# A nanobody against a helix-turn-helix domain-containing protein

Target, a helix-turn-helix domain-containing protein from Pseudomonadota: MAQAGFFEEPSTQNCTGKPPVFKGTNNPRALRLLHLLLNRPSVSREAVDREAGCSNGPALVATLRELGLGETHLPCTRIKVIDRDGRACFPGVYYLSEPGRKAIIRQLSGVA

Starting nanobody, numbered sequentially along the chain: DVQLVESGGGLVQAGGSLGLSCAASGTDFIILGVGWYRQAPGKQREMVATSPDDDYIKYADSAKGRFTISRDNAKNTVYLQMNSLKPEDTAVYYCNYRILGANGRKYDYWGQGTQVTVSS

Modelled complex:
Amino acid sequence: MAQAGFFEEPSTQNCTGKPPVFKGTNNPRALRLLHLLLNRPSVSREAVDREAGCSNGPALVATLRELGLGETHLPCTRIKVIDRDGRACFPGVYYLSEPGRKAIIRQLSGVA
Amino acid sequence: DVQLVESGGGLVQAGGSLGLSCAASGTDFIILGVGWYRQAPGKQREMVATSPDDDYIKYADSAKGRFTISRDNAKNTVYLQMNSLKPEDTAVYYCNYRILGANGRKYDYWGQGTQVTVSS
Repeated sequence: MAQAGFFEEPSTQNCTGKPPVFKGTNNPRALRLLHLLLNRPSVSREAVDREAGCSNGPALVATLRELGLGETHLPCTRIKVIDRDGRACFPGVYYLSEPGRKAIIRQLSGVA
Repeated sequence: DVQLVESGGGLVQAGGSLGLSCAASGTDFIILGVGWYRQAPGKQREMVATSPDDDYIKYADSAKGRFTISRDNAKNTVYLQMNSLKPEDTAVYYCNYRILGANGRKYDYWGQGTQVTVSS
């Protein structure tokens, strides 16, 4: 008895891949951080703290994540950096996924 | 500062075609979206086409199927190709750029307008 080829039919599921929805903000610090994130491949924690104005960069990032980006579309990764003394350090950087970038731009543009 | 230069307007017979362009110049801004609007005599300004990116475009019902918005990001220029023009398309056409500045403020920039007249 020949076994029919095992094919998993393409799933029609739609529980993944949905574009994020960014809710928007009028917070000027958040908008300046969005400008950095949109204009750079990644943004250091120090740069985020400068925009937050009080060393509260993680709270500002959390606010953006709560507005619809989550960690999926506003991830953080560590990069290796050699300091002035030749020692390695591993600061965190933030960046936007491409779907996150598009969601921000569409929301800020005012196109529904 | 962003400056806009519109071109391409004029007089055309019904059924004809006309292409508009709008070049933006300036520094330190993120383009959030581009668009074309029009204002006919005695009417309020209305949207014709808007687009935050090449993959998402919204047209007014009156423009669907006849007008095409496009842009050349290398030239910071947006275009409106208008085909099958009708006398009711007669209006002043305005380009619009919406941008995010480094200061976190959103700005709308408008062209000076270009007259499009469609004769019957």

All structures and effects on binding below came from computational prediction, so they are plausible estimates and not measurements.

## CDR2 and CDR3, facing target Val111 and His35

The first mutant had leucine in place of Pro52 and isoleucine in place of Leu100, and it ranked lower than the starting design. In CDR2, Leu52 kept the proline's contacts with target Arg106 and Val111 and added Ser109. In CDR3, Leu100 had rested on target His35, whereas Ile100 lay against target Leu108. The binder shifted, and its Leu32 and Arg98 stopped packing against target Ser109, which may have outweighed the gains. The starting design remained the incumbent, the best so far.

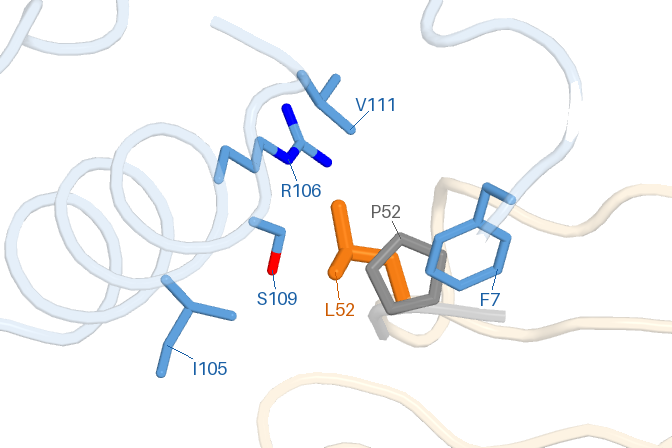
Leucine (orange) in place of Pro52 (gray) near target Arg106, Ser109 and Val111 (blue), with the old binder laid onto the new pose. Throughout, dashed lines are the polar contacts of just the one model drawn; only those that persist from model to model count as bonds in the text.

Isoleucine in place of Pro52, asparagine in place of Tyr56, arginine in place of Ala102 and leucine in place of Gly104 left predicted affinity about level. Leu104 lay against target Leu31, Arg32 and His35, where glycine had offered little. However, Asn56 gave up the tyrosine's packing against target Arg106, Val111 and Ala112 and its hydrogen bond to the Ala112 backbone, while Arg102 only grazed target His35. Gains and losses may have cancelled, and none of the mutations was kept.

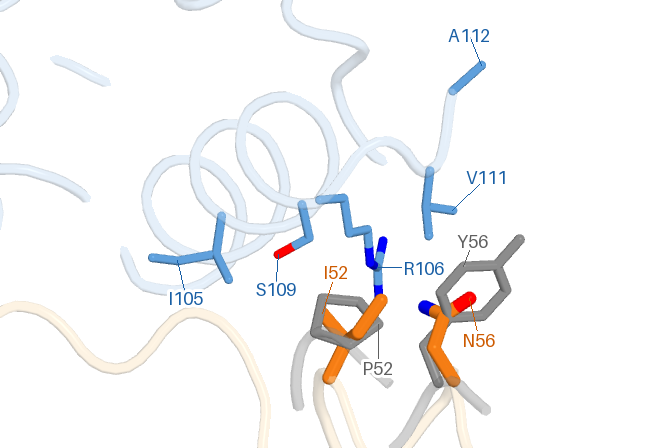
Isoleucine in place of Pro52 and asparagine in place of Tyr56, with target Arg106, Ser109, Val111 and Ala112.

With isoleucine in place of Leu100 and glycine in place of Ala102, predicted affinity fell sharply. Both original residues had leaned on target His35, and the mutant could not be placed reliably on the target. Weaker support around that ring was a possible cause, though the two mutations were not separated here.

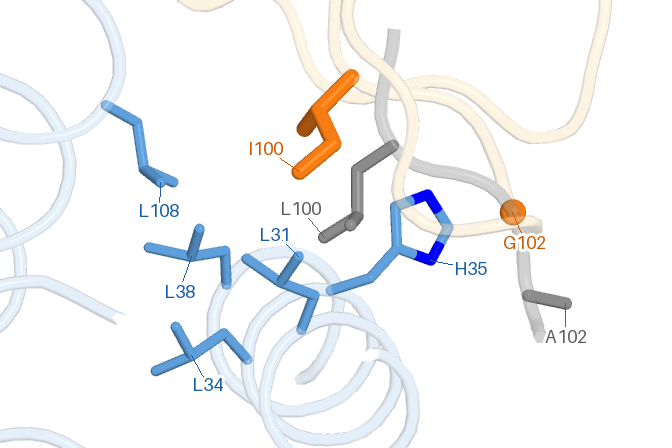
Isoleucine in place of Leu100 and glycine in place of Ala102, with target Leu31, His35 and Leu108.

Phenylalanine in place of Ala102, on its own, ranked far lower. The alanine's methyl group had sat against target His35, and with the aromatic ring no dependable binding mode emerged. A rigid, bulky ring probably fitted poorly there. Size alone was an incomplete explanation, since the long but flexible arginine had been tolerated in an earlier combination.

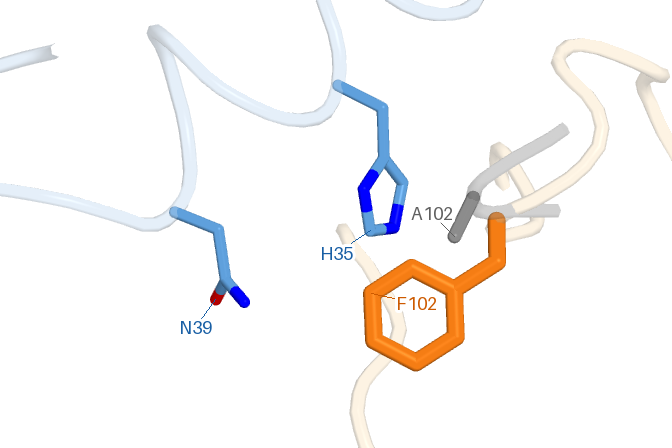
Phenylalanine in place of Ala102, beside target His35 and Asn39.

A mutant with glutamate in place of Tyr56, isoleucine in place of Leu100, tryptophan in place of Asn103 and isoleucine in place of Gly104 ranked far below the incumbent. Asn103 and Gly104 had only brushed the target near Arg32, but Tyr56 had covered the target's C-terminal end and Leu100 had met its His35. The new complex was too uncertain to read contacts from, so no single mutation could be blamed.

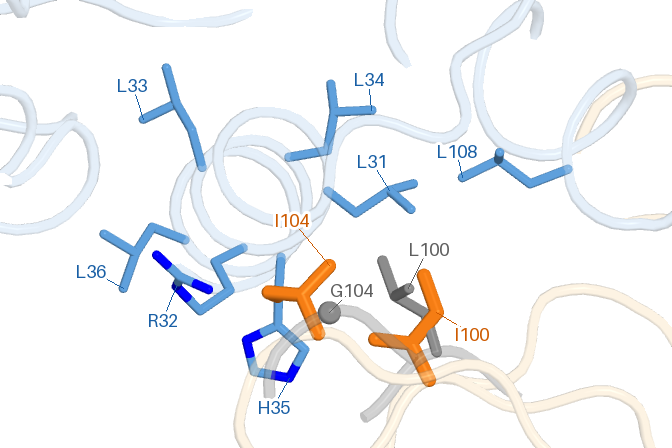
Isoleucine in place of both Gly104 and Leu100 near target Leu31, Arg32 and His35, with the mutant laid onto the earlier pose.

## CDR1 and CDR3 around target His35

Predicted affinity fell with tyrosine in place of Phe29, methionine in place of Leu32, and serine in place of both Ala102 and Asn103. Met32 kept the leucine's contacts with target Leu108 and Ser109, and Ser102 stayed against target His35 while adding a backbone hydrogen bond to it. Binder positions 29 and 103 remained at the fringe. These contacts did not account for the decline.

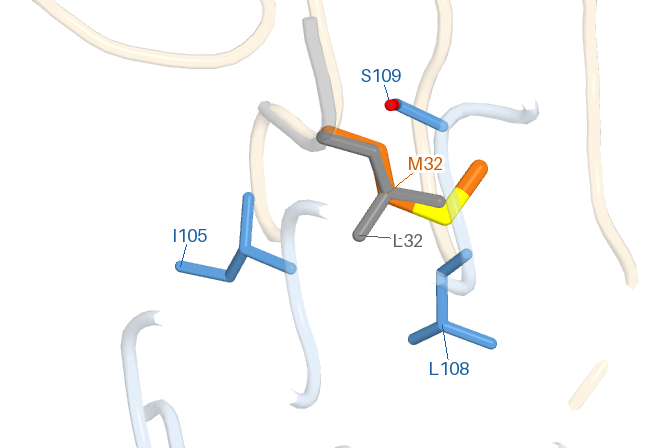
Methionine in place of Leu32, with target Ile105, Leu108 and Ser109.

Proline in place of Phe29 ranked higher, and this mutant became the incumbent. The phenylalanine in CDR1 had only skimmed target His35, and the proline made no lasting contact with the target, so direct packing did not explain the gain. Proline restricts the backbone and may have favored a useful shape of the loop in this sequence.

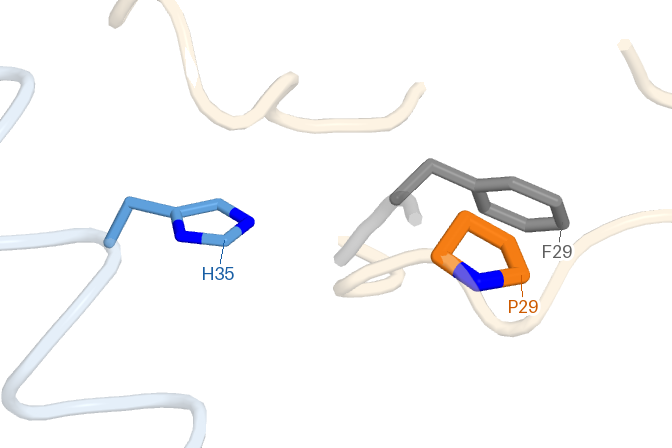
Proline in place of Phe29, near target His35.

On that background, proline in place of Asp55 and glutamate in place of Ala102 brought a steep fall in predicted affinity. Asp55 had formed a salt bridge with target Lys102, which proline cannot make, and glutamate put a charge where the binder's alanine had met target His35. Either could have mattered, but the prediction settled on no clear arrangement.

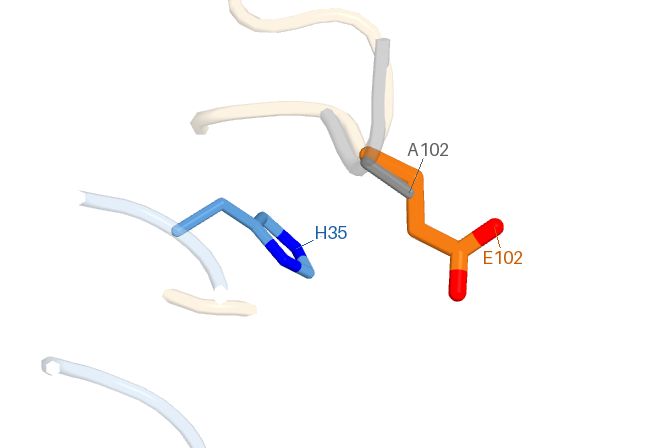
Glutamate in place of Ala102, near target His35.

Isoleucine in place of Leu100, this time alone, ranked far lower. Leucine had packed against target His35, whereas the isoleucine mutant had no trustworthy position on the target. The two side chains are equal in size and similarly hydrophobic, so the likely difference was shape, as isoleucine branches closer to the backbone. This mutation may also have burdened the earlier mutants that carried it.

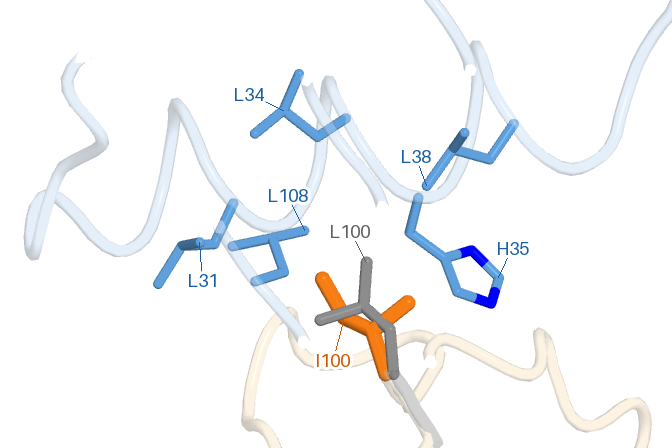
Isoleucine in place of Leu100, with target Leu31, Leu34, His35, Leu38 and Leu108.

Threonine in place of Asp55, serine in place of Tyr56, phenylalanine in place of Leu100 and aspartate in place of Gly101 together ranked lower. Phe100 reached beyond target His35 to Leu31, Leu34, Leu38 and Leu108, a hydrophobic patch suited to an aromatic ring. Yet CDR2 lost the salt bridge to target Lys102 and the tyrosine's broad packing. The binder also moved, and its Arg98 lost a hydrogen bond to the backbone of target Ser109. The wider CDR3 contact apparently did not repay those losses.

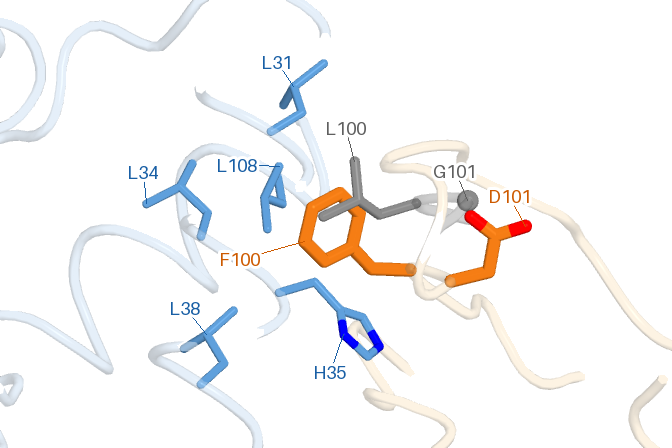
Phenylalanine in place of Leu100 and aspartate in place of Gly101, with target Leu31, Leu34, His35, Leu38 and Leu108.

## CDR1 between target Leu108 and Asn39

With methionine in place of Leu32 as the only mutation, predicted affinity fell a long way. In the incumbent, Leu32 had touched target Ile105, Leu108 and Ser109, but methionine retained only Leu108. Binder Tyr56, Lys58 and Lys106 also lost packing against target Ala112, Val111 and Leu108, respectively, although Leu100 gained target Leu31 and Leu34. The branched leucine seemed to seat this helix better than the more flexible methionine.

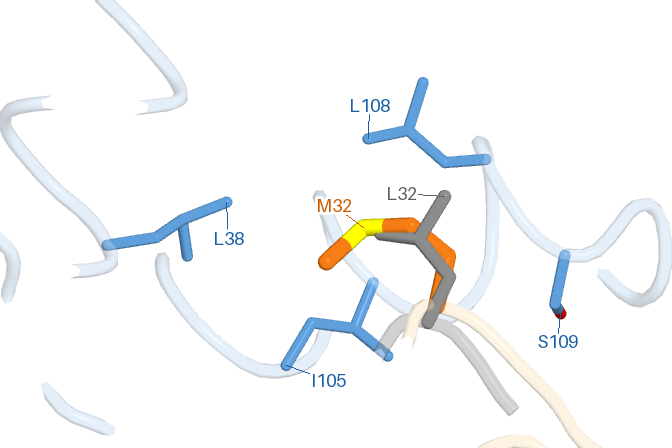
Methionine in place of Leu32, with target Leu38, Ile105, Leu108 and Ser109.

The next mutant combined phenylalanine in place of Leu32, tyrosine in place of Asp53, glutamate in place of Gly101 and isoleucine in place of Lys106, and ranked much lower. It removed the acid that had paired with target Arg106 and changed two residues, Leu32 and Lys106, that had rested on target Leu108. No reliable complex was predicted, and each mutation's share stayed unknown.

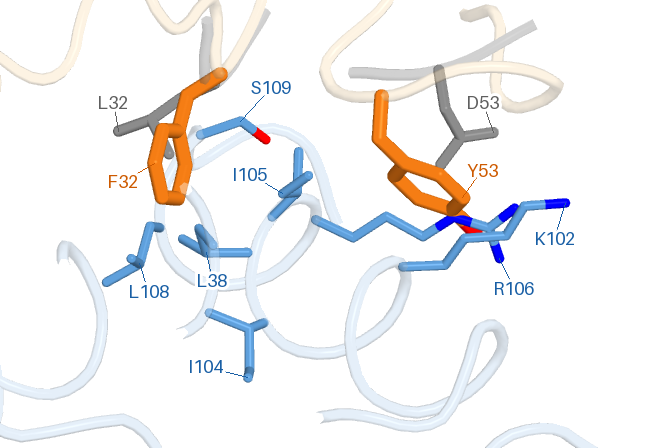
Phenylalanine in place of Leu32 and tyrosine in place of Asp53 near target Ile105, Arg106 and Leu108, with the mutant laid onto the earlier pose.

Proline in place of both Ile31 and Ala102 made predicted affinity fall. Pro102 lay against target His35 as alanine had, while Pro31 lost the isoleucine's faint contact with target Ile105. Next to it, binder Ile30 gained a backbone hydrogen bond to target Asn39 but stopped packing against His35 and Leu38. This suggested that a proline at position 31 had distorted CDR1.

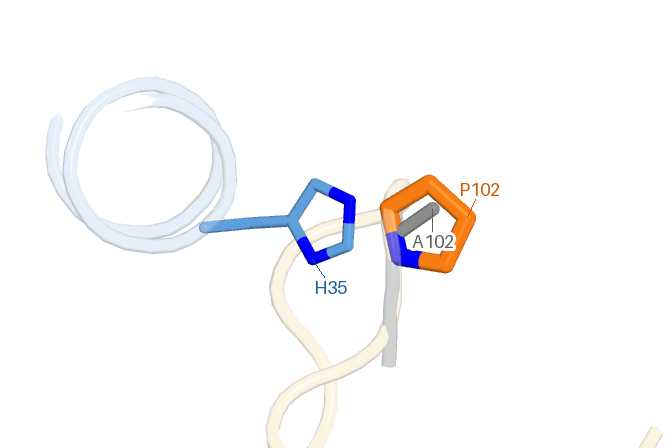
Proline in place of Ala102, beside target His35.

Valine in place of Ile30, together with proline in place of Ala102, made predicted affinity rise, and both were carried forward. The smaller valine preserved the contacts with target His35, Leu38 and Asn39, and Pro102 kept the alanine's contact with His35. Binder Lys106 gained a hydrogen bond to the backbone of target Leu108. Compact side chains and a stiffer CDR3 may have improved the fit, though neither mutation was tested alone. The result also pointed to Pro31 as the likelier liability in the preceding mutant.

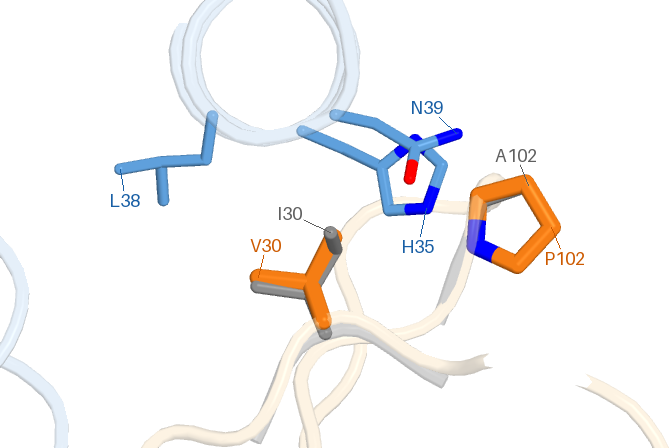
Valine in place of Ile30 and proline in place of Ala102, with target His35, Leu38 and Asn39.

## The target's C-terminal end and the rim around its His35

A mutant carrying glutamine in place of Pro52, glutamate in place of Asp53, arginine in place of Tyr56 and threonine in place of Asn103 ranked far lower. Gln52 traded the proline's packing for a hydrogen bond to target Ser109. Glu53 lay against target Ile105 instead of pairing with Arg106, and binder Arg56 brought a positive charge close to that same target arginine. The binder shifted, with its Asp54 taking over the salt bridge and its Leu32 leaving target Ile105 and Ser109. Charge repulsion and lost packing were both plausible causes.

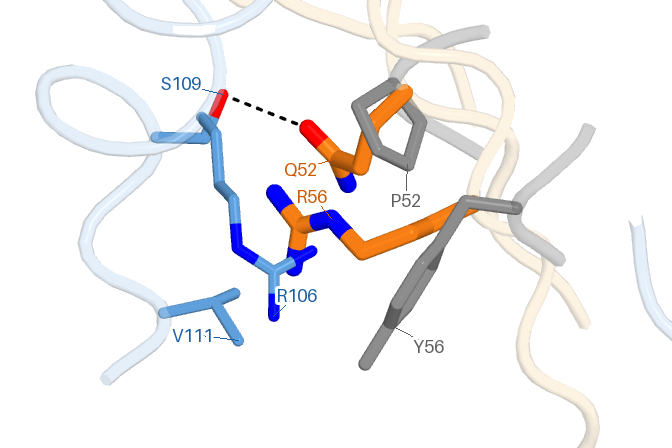
Arginine in place of Tyr56 and glutamine in place of Pro52 near target Arg106, Ser109 and Val111, with the old binder laid onto the new pose.

Phenylalanine in place of Pro29, alanine in place of Gly33, valine in place of Ile99 and methionine in place of Gly101 ranked higher and gave a new incumbent. None of the four packed firmly: Phe29 and Met101 grazed target His35, Ala33 came lightly against target Ser109 and Val111, and Val99 made no steady contact. Binder Asp28 gained a backbone hydrogen bond to target His35 and Tyr56 regained its bond to the backbone of target Ala112, while contacts from Leu32 to target Ile105 and from Lys58 to target Val111 lapsed. The benefit was probably indirect, and the return of Phe29 showed that proline was not required there.

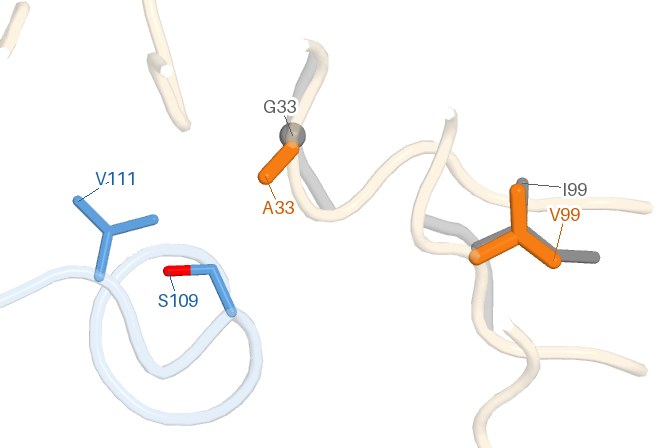
Alanine in place of Gly33 and valine in place of Ile99, with target Ser109 and Val111.

With phenylalanine in place of Asp28 and arginine in place of Leu100, predicted affinity fell heavily. Both original residues had engaged target His35, one by a backbone hydrogen bond and the other by packing, and the mutant found no convincing placement. A charged arginine probably suited the leucine-rich surroundings of that histidine poorly, but its effect was not separated from that of Phe28.

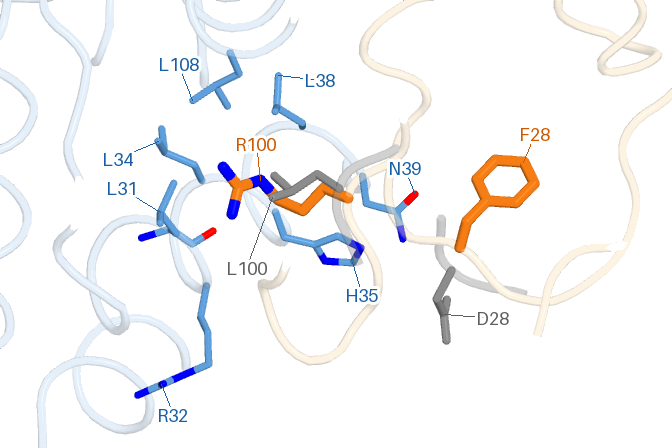
Arginine in place of Leu100 and phenylalanine in place of Asp28 near target Leu31, Leu34, His35 and Leu38, with the mutant laid onto the earlier pose.

## The whole interface

The best design ranked far higher than the start and had a confidently predicted interface. It carried valine in place of Ile30, alanine in place of Gly33, valine in place of Ile99, methionine in place of Gly101 and proline in place of Ala102.

Its sequence: DVQLVESGGGLVQAGGSLGLSCAASGTDFVILAVGWYRQAPGKQREMVATSPDDDYIKYADSAKGRFTISRDNAKNTVYLQMNSLKPEDTAVYYCNYRVLMPNGRKYDYWGQGTQVTVSS

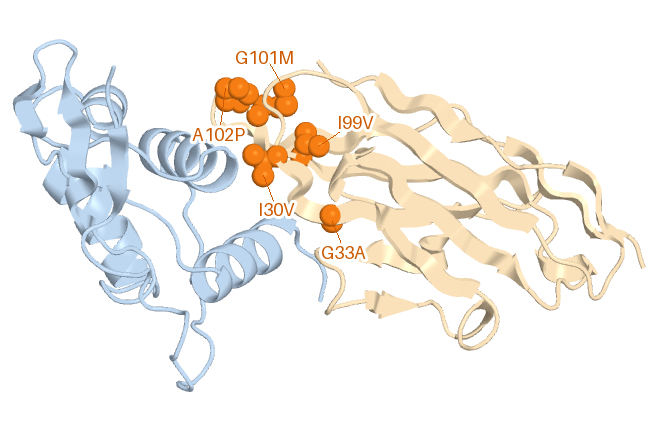
The final complex, with the target in pale blue, the binder in pale orange and the side chains that differ from the start as orange spheres.

Around target His35, the predictions favored nonpolar side chains of particular shapes: valine at binder position 30, leucine at 100 and a compact proline or alanine at 102, supported by a backbone hydrogen bond from Asp28. At target Leu108 and Ser109, they favored leucine at binder position 32, with Lys106 packing against the former and Arg98 bonding to the backbone of the latter.

In CDR2, the preferred designs kept acidic Asp53 and Asp55 opposite target Arg106 and Lys102, and the rings of Pro52 and Tyr56 against target Arg106 and the C-terminal tail. These positions were only changed in combinations, so their individual importance was less certain.

The clearest things to avoid, each costly to predicted affinity on its own, were isoleucine at binder position 100, methionine at 32 and phenylalanine at 102. Combined mutants also argued against proline at 31, arginine at 56 or 100, and removal of the CDR2 acids. Overall, the predictions favored modest changes within and beside the contacting loops that left Leu32, Leu100, Tyr56 and both salt bridges in place.